# Redesigning a minibinder for glutathione S-transferase kappa 1

Our target is glutathione S-transferase kappa 1 from *Caenorhabditis elegans*.

Target sequence: MPKLPRIDFYFDVISPYSYIAFEVFQKLETQWKGVTIRYIPFFLGAVMKESGNRPPAMLPARSIMMMTDLKRTAKFWDIPLTPPPLFMEWIKKYRTTGAMKVLLVLQEQDKELMLRAAREMWVRLWSRSEKIFEDQDFVEVLKAVGVKNPEQIVEKSKDEKYIKILMENTNKGVDLMAYGAPWINVHTEDGSEHSFFGSDRFHLIADLLQQPQPLPDRLFGQKSKL

Starting binder: GEEELRKKLEEISEYNPNATVLLQLYNLVKNIPLTDEPDEKILAEFTRSFALNYVEYMKKYGDKNFDSEDDLKVFKGVVDLVEKYLDEQQ

Predicted complex (target, then binder):
């Protein structure tokens, strides 16, 4: 019997393109039929280190093009995205392993709660220019998504189990030859696997899976004027 | 003053990607520590070299897509501020 198609979406909340891909996949949950989407927290810093990839910021032209492209892409998908003015300082000073471990605690308990928390982290960082790196930040995120015992979740996330799970997920991405985020691995009905990098390949994934081309909400169902 | 320039650059950064990157760079450079600790000094020197590369790029290519001459003057003023910070700490 053929297996249902599956998308393994590897993400880190530091990545604005992971935010865009997350919102697209949330739309595809309703636009596509018979495709399972798995949301897999991993650690971009380790992925970059293991692959030898350099951040776009190491080249000013790439940094400026990324800011240009983020604005266009976010506008197309109706995503409110504003690069934080302190972004360079924050990525120098902070790591996202704490945030990603909090998401893993939530994923273990309630997958949908994890998705709401991940969105809140992206909205804080990429829509409101607010921090997502320290315990107080995690408490605020957890409160915003309705967690009753946010301090207990944050404390639980410090258990060695969760850094091990995070690194296991990260190593799976590296084994797929990931060098950045988002990393998207598609399992087709016939059992083949196909990897994609970034947030600009959804049209190819749709074609591969024989699904409708993904559209932002403002274009979904829109009739031709011809 | 400097704070007024920063606020004006922040407004410009809503539409101009060069201003977006310059604002991030300004905040990075303003907070480079003065230190004698060897590992921290190496990181500070790398950060200064990183930022200088951006200043050179912005001076050569950065004056595009400004809505007004006043906005361009603000951008150039902040480029000069970043360069001044980098020179003072060498």
């Amino acid at each position: 019997m053929p297996k249902l198609p599956r998308i393994d979406f590897y993400f880190d909340v530091i990545s604005p393109y992971s935010y865009i891909a997350f919102e697209v996949f949330q739309k595809l949950e309703t636009q596509w039929k018979g495709v399972t989407i798995r949301y897999i927290p991993f650690f971009l810093g380790a992925v970059m280190k293991e692959s030898g990839n350099r951040p776009p910021a190491m080249l000013p032209a790439r940094s400026i093009m990324m800011m240009t492209d983020l604005k266009r892409t976010a506008k197309f998908w109706d995503i409110p995205l504003t690069p934080p003015p302190l972004f360079m300082e924050w990525i120098k000073k902070y790591r996202t392993t704490g945030a990603m471990k909090v998401l893993l605690v939530l994923q273990e308990q309630d997958k949908e709660l994890m998705l709401r928390a991940a969105r809140e982290m992206w909205v804080r960082l990429w829509s409101r220019s607010e921090k997502i790196f320290e315990d107080q930040d995690f408490v605020e995120v957890l409160k915003a998504v309705g967690v009753k015992n946010p301090e207990q979740i944050v404390e639980k996330s410090k258990d060695e189990k969760y850094i091990k799970i995070l690194m296991e997920n990260t190593n799976k991405g590296v084994d797929l030859m990931a060098y950045g985020a988002p990393w998207i691995n598609v399992h087709t009905e016939d059992g083949s696997e196909h990897s994609f990098f970034g947030s600009d390949r959804f049209h190819l994934i749709a074609d591969l899976l024989q699904q409708p081309q993904p559209l932002p909400d403002r274009l979904f169902g829109q009739k031709s004027k011809l | 003053g400097e704070e007024e320039l920063r606020k004006k650059l922040e407004e410009i950064s809503e539409y101009n990607p060069n201003a977006t990157v310059l604002l991030q760079l300004y905040n990075l450079v303003k907070n480079i520590p003065l230190t004698d600790e060897p590992d921290e000094k190496i990181l500070a020197e790398f950060t200064r070299s990183f930022a200088l590369n951006y200043v050179e790029y912005m001076k050569k290519y950065g004056d595009k897509n400004f809505d007004s001459e006043d906005d361009l003057k603000v951008f150039k003023g902040v480029v000069d501020l970043v360069e001044k910070y980098l020179d003072e700490q060498q």

None of these binders has been made or tested, so every structure and outcome is a computed prediction.

## Round 1: Leu23Gln, Phe50Asp, Asn53Glu, Tyr54His

We begin with binder Leu23, which touches target Pro85, and Phe50, which covers target Ala57, Met58 and Met88. Asn53 and Tyr54 meet target Pro60, and the tyrosine also hydrogen-bonds to target Ala57's backbone.

The predicted difference in binding is essentially none, so the starting design remains our best so far, the incumbent. Asp50 forms salt bridges with target Arg54 and Lys92, and His54 hydrogen-bonds to target Ser63, perhaps offsetting lost packing.

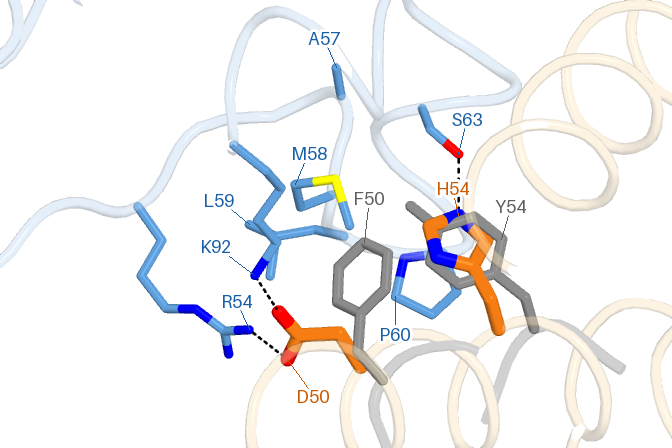
Tyr54His and Phe50Asp near target Arg54, Ser63 and Lys92, with old side chains gray, new ones orange and target residues blue. The close-ups each come from a single predicted structure, whose polar contacts are dashed; some don't hold up in repeat predictions, and the text doesn't count them.

## Round 2: Tyr54Phe

Now we remove just the hydroxyl from Tyr54, which bonds to target Ala57 and rests against target Pro60, Ser63 and Met88.

We'd expect this variant to bind more weakly than the incumbent. The ring still packs, even adding target Met58 and Leu59, so the missing hydrogen bond is the likely cost.

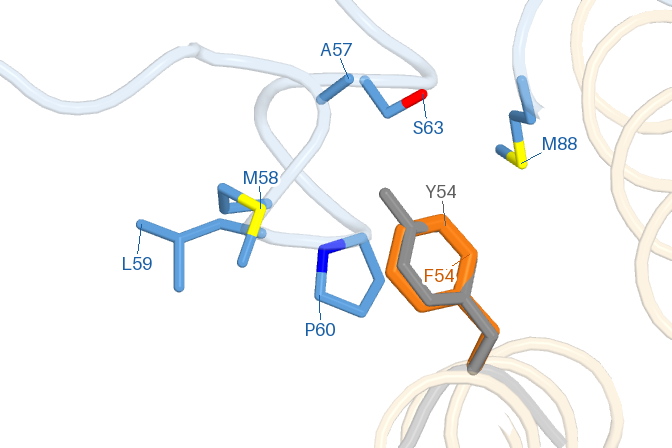
Tyr54Phe beside target Ala57, Pro60, Ser63 and Met88.

## Round 3: Asn27His

Asn27, in the binder's second helix, hydrogen-bonds to target Pro85's backbone and touches target Leu86.

With histidine, predicted binding improves, and we carry the change forward. The hydrogen bond goes, but His27 lies against both residues. A flat ring may suit this nonpolar loop better than a small amide.

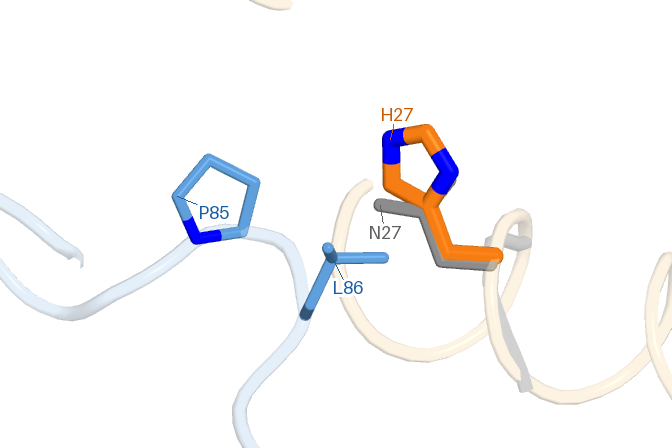
Asn27His beside target Pro85 and Leu86.

## Round 4: Phe50Gln

In the third helix, glutamine replaces the Phe50 ring that covers target Ala57, Met58 and Met88.

The computed consequence is greatly weakened binding, and the incumbent stays. The binder has no reliable placement, so we can only infer that it loses hydrophobic packing with nothing to compensate.

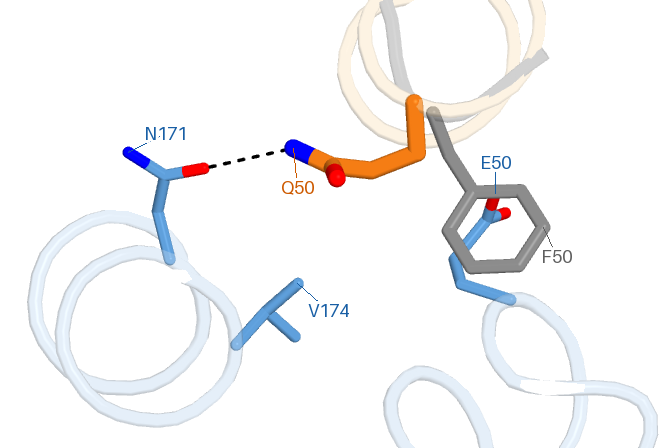
Phe50Gln, with the old binder overlaid on the new pose, near target Glu50, Asn171 and Val174.

## Round 5: Gln24Met, Phe50Gln, Asn53Glu

Here Phe50Gln has company. Gln24 hydrogen-bonds to target Pro84's backbone and touches target Pro85, Phe87 and Met88, while Asn53 only grazes target Met58 and Pro60.

The complex is predicted to form about as readily as the incumbent's, so nothing is adopted. Met24 additionally reaches target Met67 and Pro83, Gln50 hydrogen-bonds to target Lys92 and the Ala57 backbone, and Glu53 rests on target Pro60. Together, the companion changes apparently make glutamine tolerable.

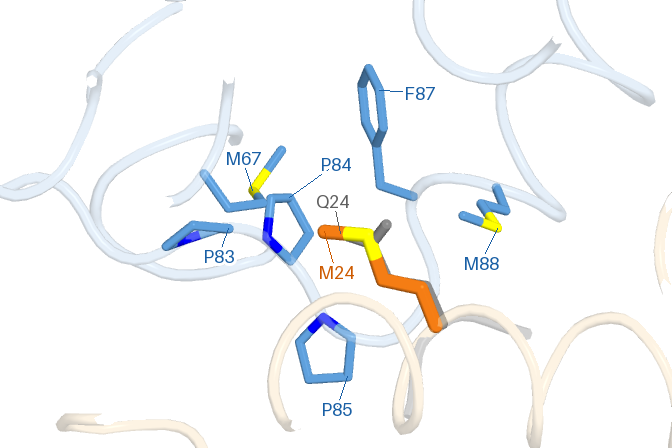
Gln24Met among target Met67, Pro83, Pro85, Phe87 and Met88.

## Round 6: Pro17Ala, Leu22Ala, Gln24Met, Phe50Gln

We repeat Gln24Met and Phe50Gln, adding alanines at Pro17, which touches target Thr68, and Leu22, which has no lasting target contact.

Given these changes, the binder will likely bind far worse, and we set them aside. No dependable pose emerges. Leu22 might support the binder's own fold, or Gln50 might need Glu53, but we cannot separate these possibilities.

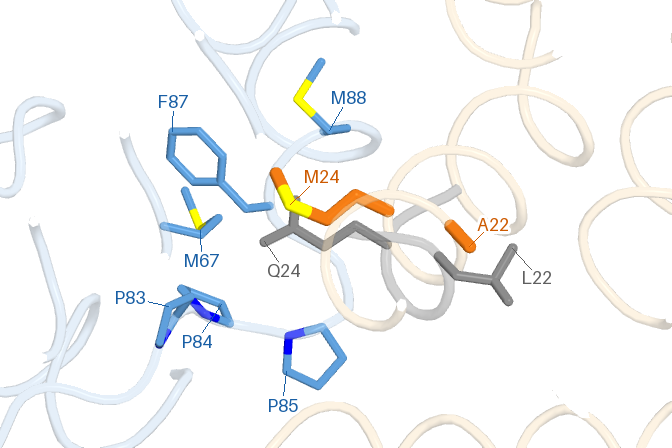
Gln24Met and Leu22Ala, shown with target Met67, Pro83 and Phe87.

## Round 7: Leu25Trp

Leu25, in the second helix, sits against target Met88 and now becomes tryptophan.

The predicted effect is a large decrease in binding, so leucine stays. The complex's geometry is uncertain, though a plausible reading is that the bulky indole does not fit here.

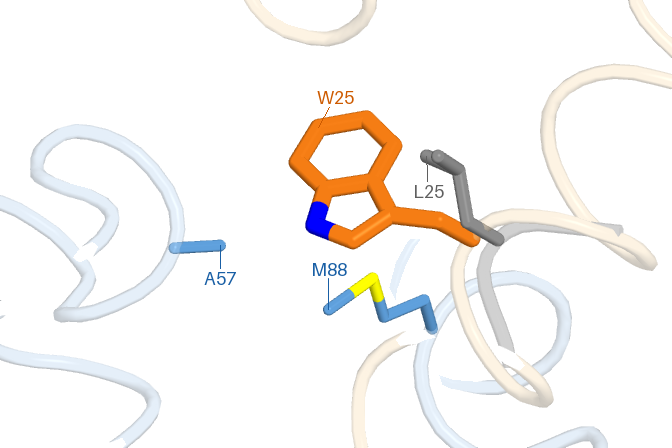
Leu25Trp with target Ala57 and Met88.

## Round 8: Glu14Lys, Asn53Glu, Lys73Arg

Glu14, in the first helix, hydrogen-bonds through its backbone to target Lys71. Asn53 brushes target Met58 and Pro60, and Lys73, in the fourth helix, has no regular target partner.

For this variant, we'd expect weaker binding, and we keep the incumbent. Lys14 retains the backbone bond and Glu53 meets target Pro60, but binder Phe46 loses target Met58 and binder Phe50 loses target Met88. That loosening may be the cost, though we cannot assign it to one change.

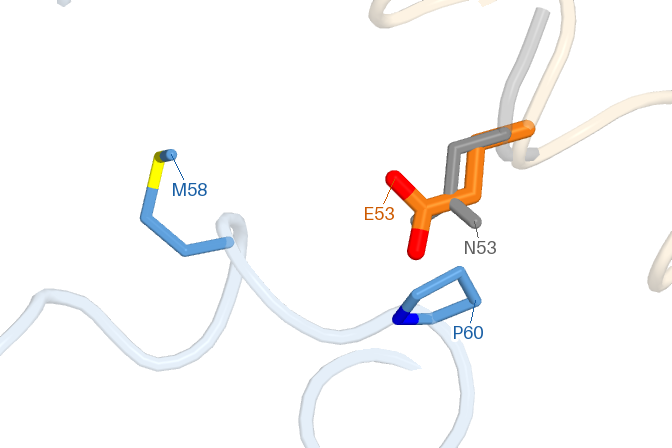
Asn53Glu beside target Met58 and Pro60.

## Round 9: Pro17Ile, Gln24Leu, Leu25Asn, Thr47Gln

Pro17 touches target Thr68, Gln24 engages the target loop around Pro84, Leu25 meets target Met88, and Thr47 just reaches target Lys92.

Relative to the incumbent, modelled binding deteriorates sharply, and nothing carries forward. There are no trustworthy contacts to explain why. One suspect is polar asparagine in a spot where leucine provides nonpolar packing.

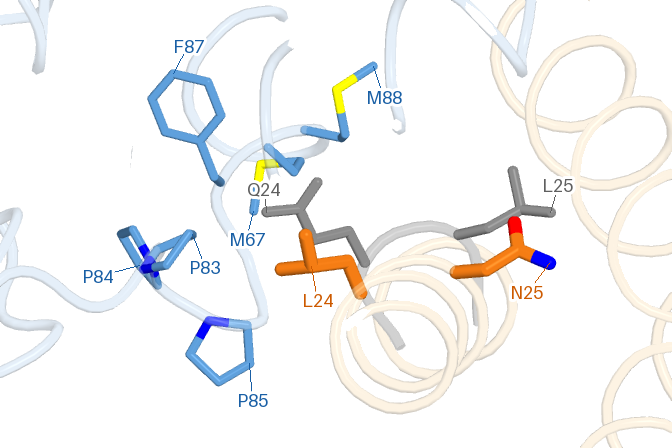
Gln24Leu and Leu25Asn with target Met67, Pro84 and Met88.

## Round 10: Leu28Met

Leu28, in the second helix, leans on target Met88. Methionine offers a longer, unbranched chain.

The predicted consequence is weakened binding, so we keep leucine. Met28 extends to target Glu89 and Lys92, but binder Asn31 loses its hydrogen bond to Glu89, and binder Leu43 and Phe50 lose some packing. The extra reach seems to come at other residues' expense.

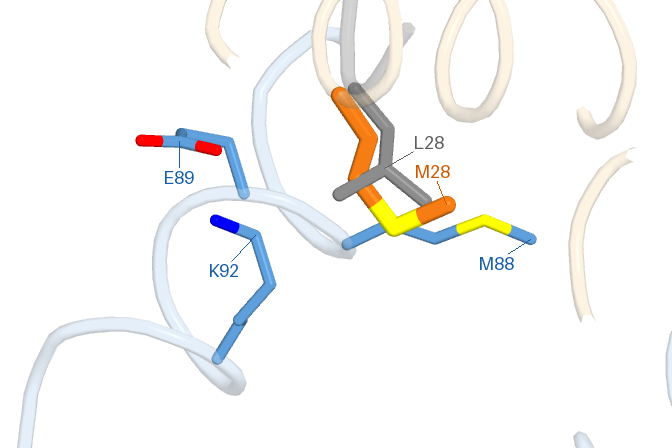
Leu28Met beside target Met88, Glu89 and Lys92.

## Round 11: Glu14Lys, Pro17Ala, Gln24Met, Asn31Ala

Glu14, Gln24 and Asn31 hydrogen-bond to target Lys71, Pro84 and Glu89, respectively, while Pro17 touches target Thr68.

With these changes, the complex is predicted to form more readily, and this becomes the incumbent. Met24 nestles among target Met67, Pro83, Pro85, Phe87 and Met88. Ala17 touches target Met67 and Thr68, and Ala31 touches target Glu89. Lys14 only skims target Lys71, which now bonds to binder Thr20 and the Ser13 backbone.

Flexible, nonpolar methionine plausibly suits its greasy pocket better than glutamine, but the credit belongs to the group.

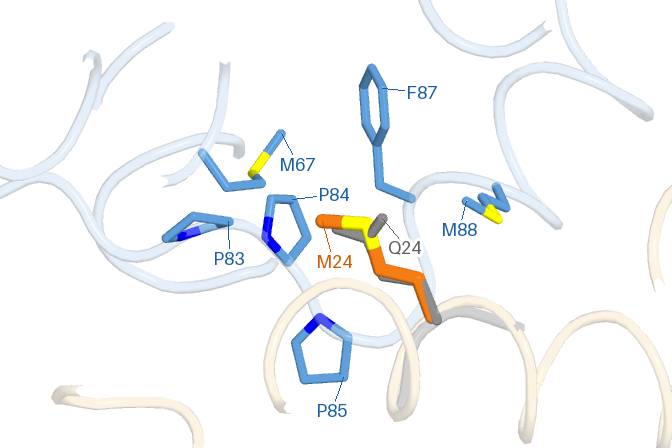
Gln24Met with target Met67, Pro83, Pro85, Phe87 and Met88.

## Round 12: Leu23Lys, Thr47Gln, Tyr54Gln

Leu23 rests on target Pro85, and Thr47 now hydrogen-bonds to target Lys92. Tyr54 bonds to target Ala57 and Ser63 while lying against target Pro60 and Met88.

If we make these changes, the binder will likely bind much worse, so the incumbent stands. Its position on the target is unresolved. Losing the tyrosine ring is a reasonable suspect, as is putting a charge beside Pro85.

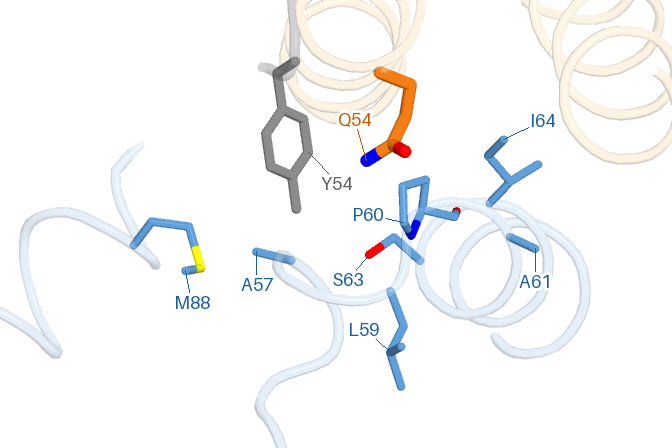
Tyr54Gln with target Ala57, Pro60, Ser63 and Met88.

## Round 13: Asn18Tyr, Phe50Gln, Asn53Glu

Asn18 touches target Ile64, Phe50 covers target Ala57, Met58 and Met88, and Asn53 lightly contacts target Met58 and Pro60.

The predicted effect is an increase in binding, and we adopt all three changes. Tyr18 lies on target Ile64, Gln50 hydrogen-bonds to target Lys92 and the Ala57 backbone, and Glu53 settles against target Pro60.

Tyrosine may give Ile64 a broader nonpolar partner. As in round 5, Gln50 is accommodated alongside Glu53, which suggests that they cooperate, although the pair is never tried alone.

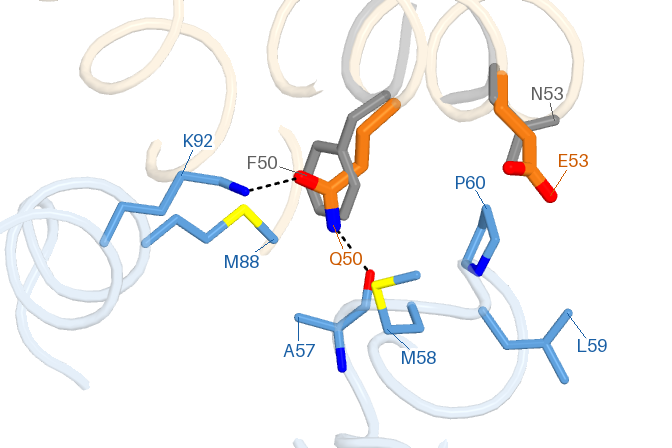
Phe50Gln and Asn53Glu near target Ala57, Pro60 and Lys92.

## Round 14: Leu28His, Thr47Ser, Tyr54Arg, Tyr57Trp

Leu28 touches target Met88 and, like Thr47, target Lys92. Tyr54 bonds to target Ala57 and Ser63, and binder Tyr57 spans target Pro60, Ala61 and Ile64.

We'd expect this variant to bind far more weakly than the incumbent, and we drop it. No convincing arrangement appears. Disturbing both tyrosines and a nonpolar contact together may dismantle too much packing.

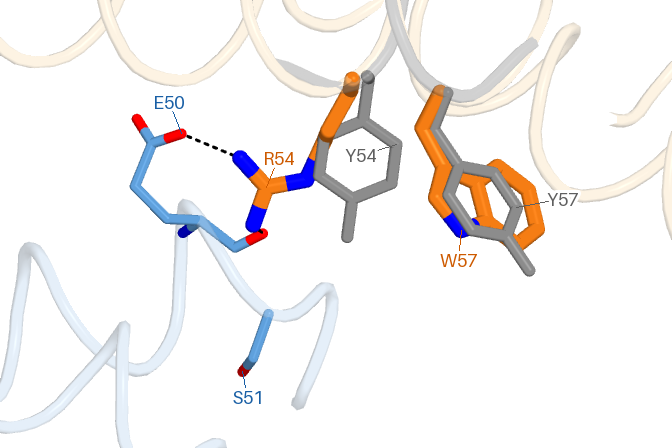
Tyr54Arg and Tyr57Trp, with the old binder overlaid on the new pose, near target Glu50 and Ser51.

## What this target wants

Our best design comes from round 13 and is predicted to bind far better than the start, with a confidently modelled interface. It carries Glu14Lys, Pro17Ala, Asn18Tyr, Gln24Met, Asn27His, Asn31Ala, Phe50Gln and Asn53Glu.

Final binder: GEEELRKKLEEISKYNAYATVLLMLYHLVKAIPLTDEPDEKILAEFTRSQALEYVEYMKKYGDKNFDSEDDLKVFKGVVDLVEKYLDEQQ

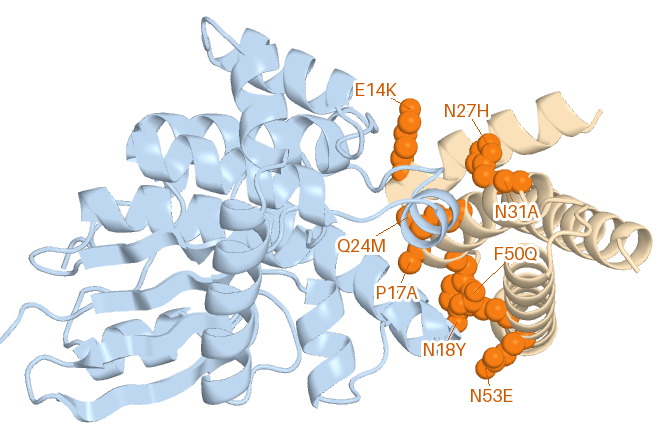
The final complex, with the target pale blue, the binder pale orange and side chains that differ from the start as orange spheres.

The predictions favor an interface carried by the binder's second and third helices. On the second, they favor close packing: histidine at 27 against target Pro85 and Leu86, methionine at 24 between target Met67 and Phe87, tyrosine at 18 on target Ile64, and small alanines at 17 and 31. Only the histidine's benefit is isolated. Leucine is preferred to tryptophan at 25 and to methionine at 28.

On the third helix, they favor a ring that can also hydrogen-bond at 54, with Tyr57 retained over target Pro60 and Ile64. Position 50 takes either phenylalanine for packing or, alongside Glu53, glutamine bonding to target Ala57 and Lys92.

They argue against removing the Tyr54 hydroxyl, crowding position 25, or making position 50 polar on its own.